The target is glycerol-3-phosphate cytidylyltransferase.

Target sequence: MKKVITYGTFDLFHYGHMKLLERAKNLGDYLIVGLSTDEFNLQKQKKSHHSYEHRKFILETIDLVNEVIPEKNWEQKISDIQKHDIDTFVIGDDWKGKFDFLKEYCEVIYLPRTDGISTTQIKKDMASL

Starting minibinder sequence: MRRLMRKIKRIIDRQPLDSYSSVKTNADAIVKALHIYGGNKDNLQEALDYLLKMVKKKNGGDKKLIEQAKQIAAEKLANWQ

Computed backbone of the complex, before any changes:
């Protein structure tokens, strides 16, 4: 079983988020999302529109997502990878190179931004899962 | 839709539902999820009925919270678009 992890805030969930999750899931069999807590976002000087509980609720309705864990700090990536036996770490390519230190522990993949995805297709994909 | 409704109920089962804020957050998230998946007012009624059931189950002695939860559910149903 290949386990994939990706991290993010996933605020105001939209089709770009869904395509990221779809691409991440297609790299393995089991997708874990590290979801930024409200406290961690404040440390990053970010304010999400929706609370952690709301954002987690939405993610848990998505069949692509097998598990949601809290992202509480910058330092947890290696321990999360080891604890959950992660095979592949996935993140958007805005971060290209920034997580190469994780290559000692698992495969690291940077995904390019997805453009032009229709809301109708995202709704269909979500309904079929 | 049946899969989504089962997932929503399972998520609600795990929620604290011990404050106005918790109940409102869950009701708002239910509405959002149903809009994402193309749900209808009957789906919303079913999910909100389950939410109220779990508020009562977890907080049966808190009459104020139960009444607040009923008002939240009524508002979401009345405003469903």

All structures and binding effects here are computed rather than measured, so they may be mistaken.

The first candidate, A33Q, has a far lower predicted affinity than the starting design. Ala33, in helix 2 of the binder, only grazes the target's Ile58 and Thr61, and with glutamine there the binder cannot be placed reliably on the target. The likely reason is that the two surfaces lie too close to admit a longer, polar side chain. The starting design remains the running best.

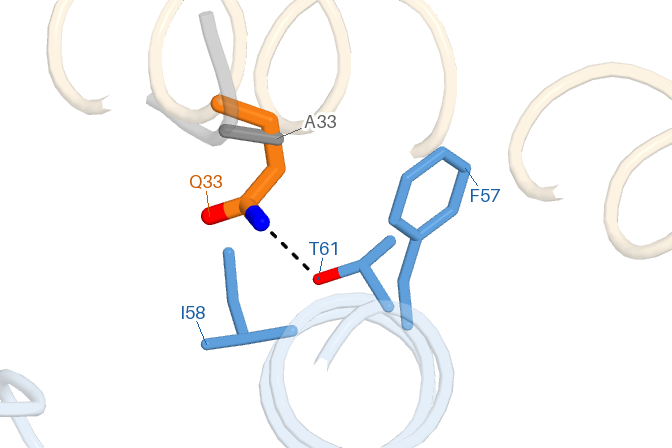
A33Q beside target Phe57, Ile58 and Thr61, with the old side chain in gray, the new one in orange and target residues in blue. Dashes in these pictures mark polar contacts in a single prediction; the text counts only contacts that most of the models share.

The substitution N40S seems to help predicted binding. Position 40 lies in a binder loop, where neither asparagine nor serine keeps contact with the target. The differences appear elsewhere: binder Asn26 gains a hydrogen bond to target Glu53, binder Lys32 gains one to the backbone of target Phe13, and binder Tyr37 stops resting against target Thr61. The loop may influence how helix 2 settles, although this is an inference. N40S is carried forward.

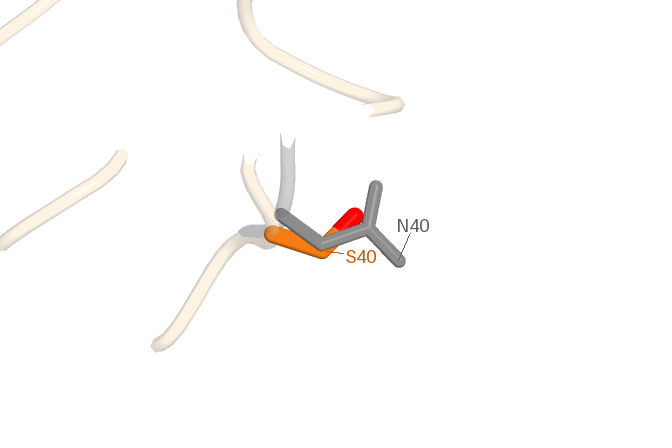
N40S, with no target residue near enough to be drawn.

With D28H, A29S and K32I together, the binder is predicted to fall far short of the running best. All three sit in helix 2, where Asp28 brushes target His54, Ala29 lies against target His54 and Phe57, and Lys32 touches target Ile58 while bonding to the Phe13 backbone. The new candidate has no dependable binding mode. Isoleucine cannot make the lysine's hydrogen bond, and serine brings a hydroxyl into a snug contact, but no single substitution can be blamed.

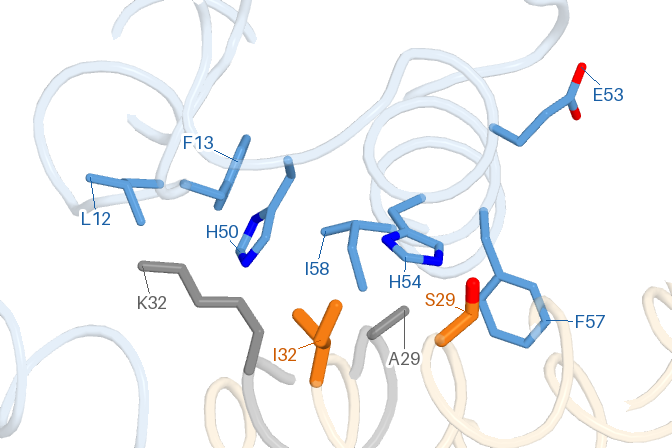
K32I and A29S among target residues including Phe13, His54, Phe57 and Ile58.

Candidate S22Y has a lower computed affinity than the running best. Binder Ser22, in helix 2, makes glancing contact with target Glu53. The tyrosine finds no lasting partner, and the hydrogen bond from binder Asn26 to Glu53 disappears. The bulky ring plausibly disturbs this polar edge of the interface while adding nothing of its own.

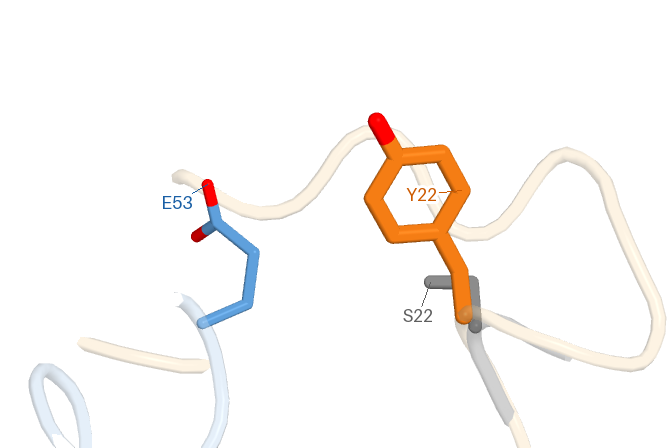
S22Y next to target Glu53.

Y37L appears neutral for predicted binding. Tyr37, in binder helix 2, hydrogen-bonds to the backbone of target Thr61. Leucine gives up that bond but nestles against Thr61, and binder Ala33 closes in on the same residue. Nonpolar contact seems to compensate for the lost polar one, and the running best keeps its tyrosine.

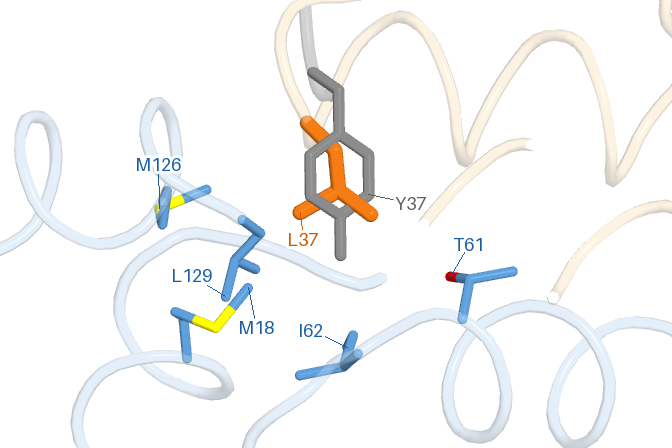
Y37L with target Met18, Thr61, Ile62, Met126 and Leu129.

Carrying K64E, the binder is expected to perform like the running best. Position 64 is in binder helix 4, and neither lysine nor glutamate there engages the target. Even a charge reversal can matter little when the side chain has no partner across the interface. The substitution is not retained.

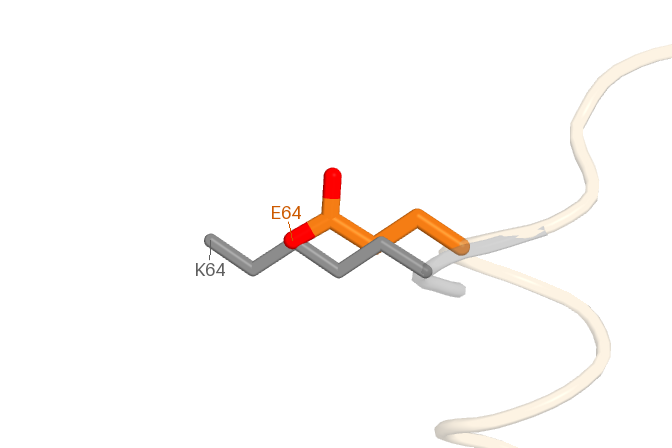
K64E, with no target residue within drawing range.

For candidate A29I, predicted affinity is far below that of the running best. The methyl group of binder Ala29 fits against His54 and Phe57, about one turn apart on a target helix. With isoleucine, no convincing complex emerges. A larger, branched side chain probably holds the helices apart, since added hydrophobic surface is useful only where there is room to bury it.

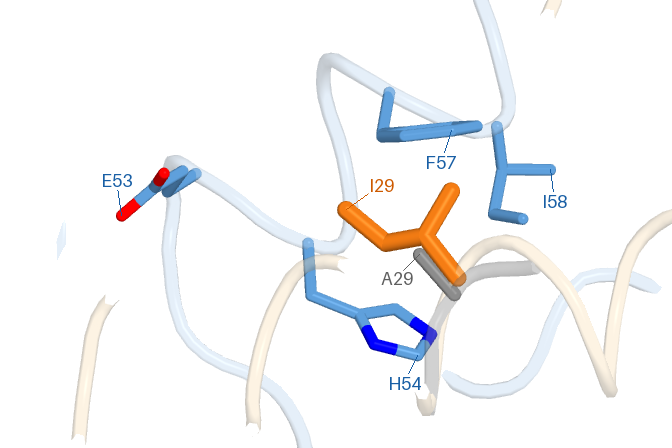
A29I laid onto the earlier design's pose, with target Glu53, His54, Phe57 and Ile58.

The combination of T25H, A33W and I36L seems to hurt predicted binding severely. In the running best, these helix 2 residues all face the target: Thr25 meets its Glu53 and His54, Ala33 skims its Ile58 and Thr61, and Ile36 lies against its Met126. The candidate's placement is too uncertain to assign new contacts. Crowding by tryptophan would agree with the result for A33Q, but the other two substitutions may also contribute.

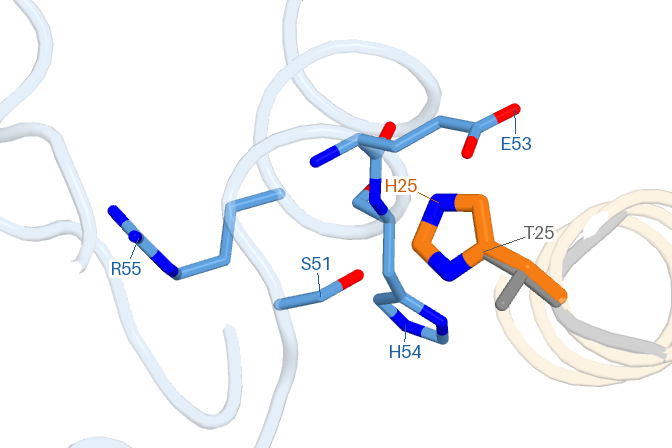
T25H laid onto the earlier design's pose, with target Ser51, Glu53, His54 and Arg55.

With K32Q, the binder is predicted to outperform the running best by a wide margin. Glutamine preserves this helix 2 position's contact with target Ile58, but trades the hydrogen bond to the target's Phe13 backbone for one to His54. Binder Tyr37 also gains close contact and a further hydrogen bond with target Thr61. A shorter, neutral amide may suit this partly nonpolar site better than a charged amine, letting the helix seat more closely. K32Q joins N40S in the running best.

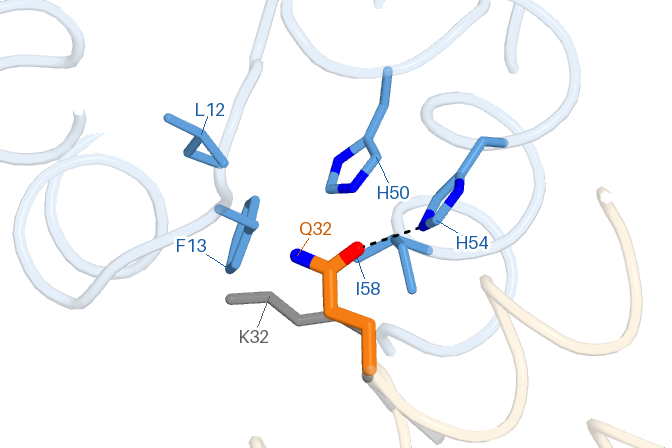
K32Q with target Leu12, Phe13, His50, His54 and Ile58.

Candidate R3H is similar to the running best in modelled affinity. Arg3, in binder helix 1, lies against target Asp63 and forms a salt bridge with it, whereas histidine offers the same residue a hydrogen bond. One polar interaction apparently serves about as well as the other, and the running best is unchanged.

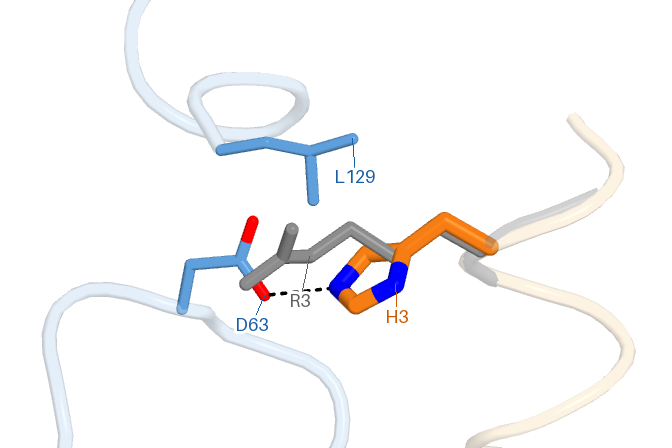
R3H with target Asp63 and Leu129, the old binder laid onto the new pose.

I30R looks highly damaging to predicted binding. Ile30, in binder helix 2, is one of several side chains gathered around the ring of target Phe57. With arginine in its place, the binder finds no well-defined position on the target. Burying a long, charged group in this hydrophobic cluster is probably costly, and it could also disturb the packing of the binder's own helices.

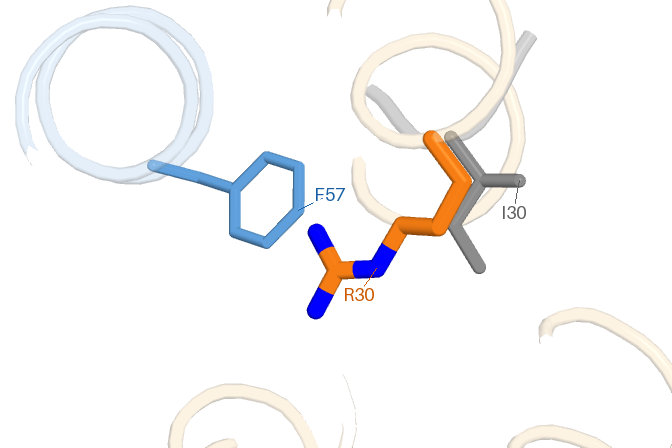
I30R beside target Phe57.

Given D28Y, A29V and I36M, the binder is computed to underperform the running best by a large margin. Beforehand, binder Asp28 just reaches target His54, Ala29 sits against target His54 and Phe57, and Ile36 contacts target Phe13. Afterward there is no trustworthy arrangement to inspect. Valine is branched like the isoleucine tried at position 29, which makes it a reasonable suspect, though its effect is not isolated here.

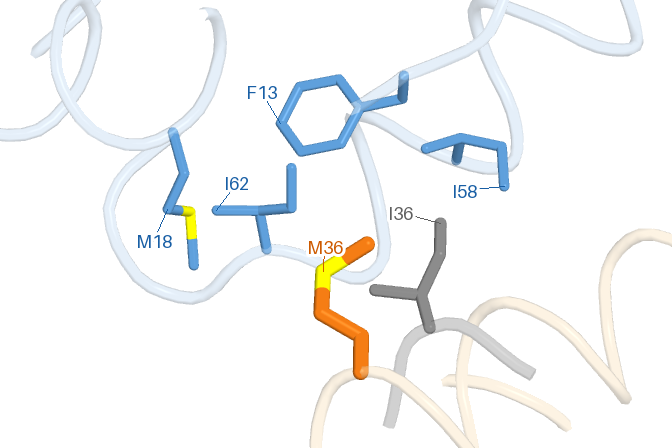
I36M with target Phe13, Met18, Ile58 and Ile62.

The candidate combining R3H, Y37H and A47L has a higher predicted affinity than the running best. Binder His3 replaces the salt bridge to target Asp63 with a hydrogen bond. Binder His37, like the tyrosine, rests on target Thr61 and hydrogen-bonds to both its backbone and its side chain. Position 47, in binder helix 3, has no stable target contact before or after. Elsewhere, binder Ile8 takes over from Leu4 against target Thr61, and binder Ile36 gains contact with target Ile58.

These shifts suggest a small reseating of the helices. R3H alone is neutral in the predictions, but the gain cannot be assigned to any one substitution. All three are carried forward.

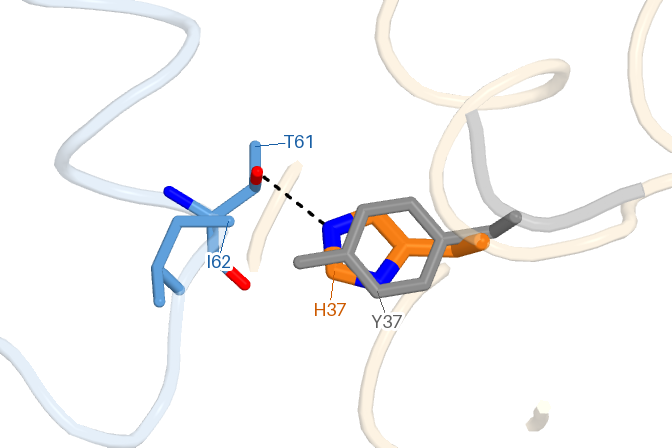
Y37H with target Thr61 and Ile62.

The reversion H3R seems to leave predicted binding as it is. Binder His3 hydrogen-bonds to target Asp63, while the restored arginine this time holds no persistent contact. Together with the earlier R3H comparison, this suggests that position 3 contributes little, and that the preceding gain owes more to Y37H, A47L or both. His3 stays.

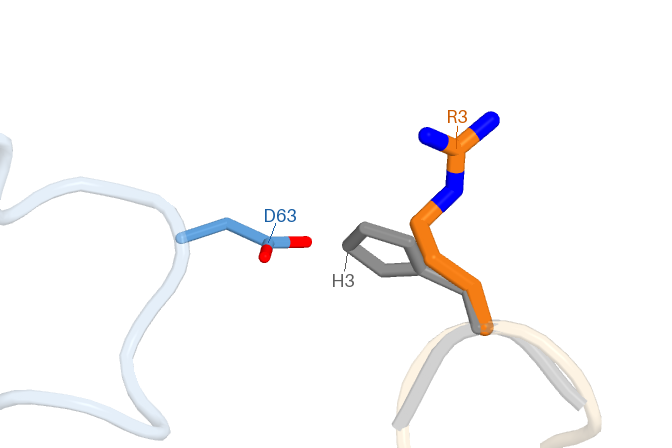
H3R near target Asp63.

With L4V, I11V and N26S, the binder is predicted to match the running best. In helix 1, Val4 loses leucine's faint contact with target Thr61, while Val11 still meets target Phe57 and Glu60. In helix 2, Ser26 loses asparagine's hydrogen bond to target Glu53 and most of its contact with Phe57. Binder Gln15 now reaches Phe57, which may offset these losses. The smaller side chains appear to be tolerated as a set, but they are not adopted.

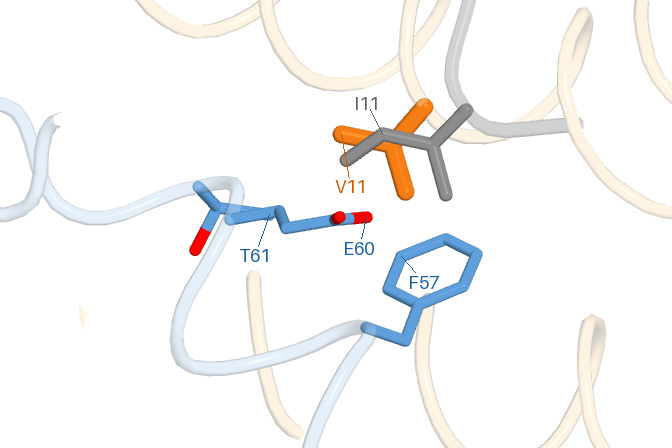
I11V with target Phe57, Glu60 and Thr61.

Candidate A29H has a far lower expected affinity than the running best. An imidazole ring replaces the binder methyl group tucked against target His54 and Phe57, and the complex can no longer be modelled with confidence. Histidine and isoleucine differ greatly in chemistry yet fare alike here, which points to size as their shared problem.

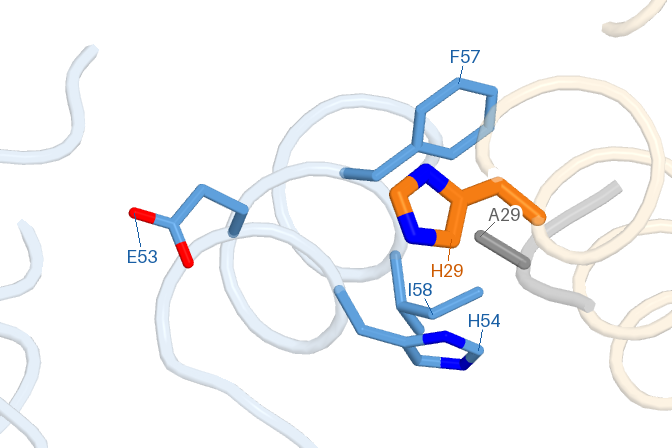
A29H with target Glu53, His54, Phe57 and Ile58.

Y50H appears to make no real difference to predicted binding. Binder position 50 lies in helix 3, and neither ring makes sustained contact with the target. The interface thus has little to gain or lose directly, and the running best retains Tyr50.

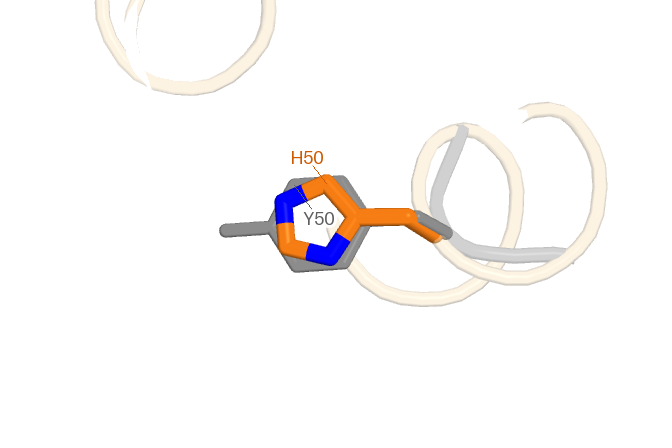
Y50H in the binder, with no target residue close enough to show.

Bearing D28F, A29G and H37D, the binder is predicted to underperform the running best. It also docks differently. Binder Phe28 presses against target Phe13, Ile58 and Ile62, where aspartate only brushed His54. Binder Gly29 loses alanine's contacts with target His54 and Phe57 and merely grazes Phe13. Binder Asp37 leaves target Thr61 to hydrogen-bond with target His49 and His50. The new contacts apparently do not repay the loss of the old arrangement, although the role of each substitution is unresolved.

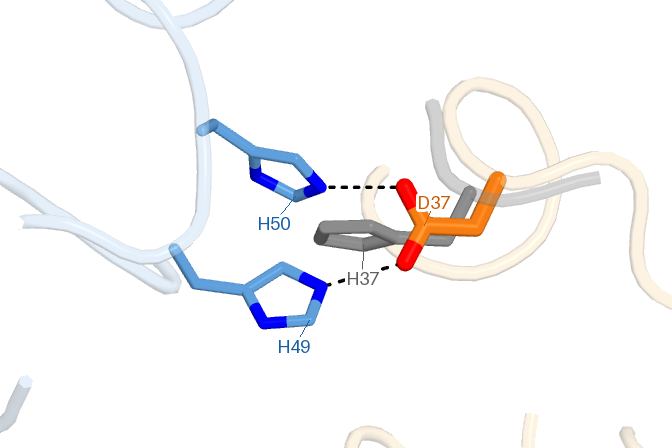
H37D with target His49 and His50, the old binder laid onto the new pose.

The best design overall carries R3H, K32Q, Y37H, N40S and A47L. Its predicted binding is far better than that of the starting design, and its interface is modelled with confidence.

Final sequence: MRHLMRKIKRIIDRQPLDSYSSVKTNADAIVQALHIHGGSKDNLQELLDYLLKMVKKKNGGDKKLIEQAKQIAAEKLANWQ

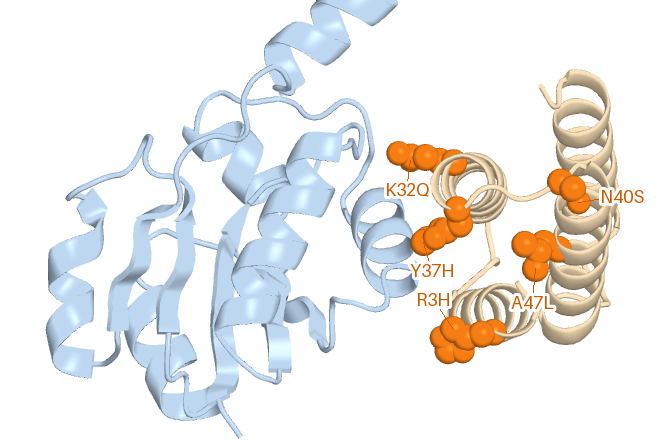
The whole final complex, with the target in pale blue, the binder in pale orange and the side chains that differ from the start as orange spheres.

The predictions favor a binder that lays two helices along the target's helical stretch from Glu53 to Thr61, centered on Phe57. Binder Ile8, Ile11, Ile12, Asn26, Ala29 and Ile30 surround that ring with a mostly nonpolar surface. Position 30 favors a hydrophobic side chain over a charged one. Positions 29 and 33 favor alanine, apparently for lack of space, as every candidate that enlarges either is predicted to bind far worse.

Around this center, the models favor moderately sized side chains that both pack and hydrogen-bond. The clearest case is binder Gln32, against target His54 and Ile58. Binder position 37 is best kept in contact with target Thr61, as it is with histidine, tyrosine or leucine, while binder Ile36 covers target Phe13 and Ile58. Binder Lys7 and Arg14 form salt bridges with target Asp63 and Glu60, respectively, though no candidate tests their importance. Serine at binder position 40 seems to help indirectly.

Binder positions 3, 50 and 64 tolerate the substitutions tried, as do 4, 11 and 26 when shortened together. What the predictions advise against is bulk at positions 29 and 33, a charge at position 30, a large ring at position 22, and combinations that draw helix 2 away from the target's His54, Phe57 and Thr61.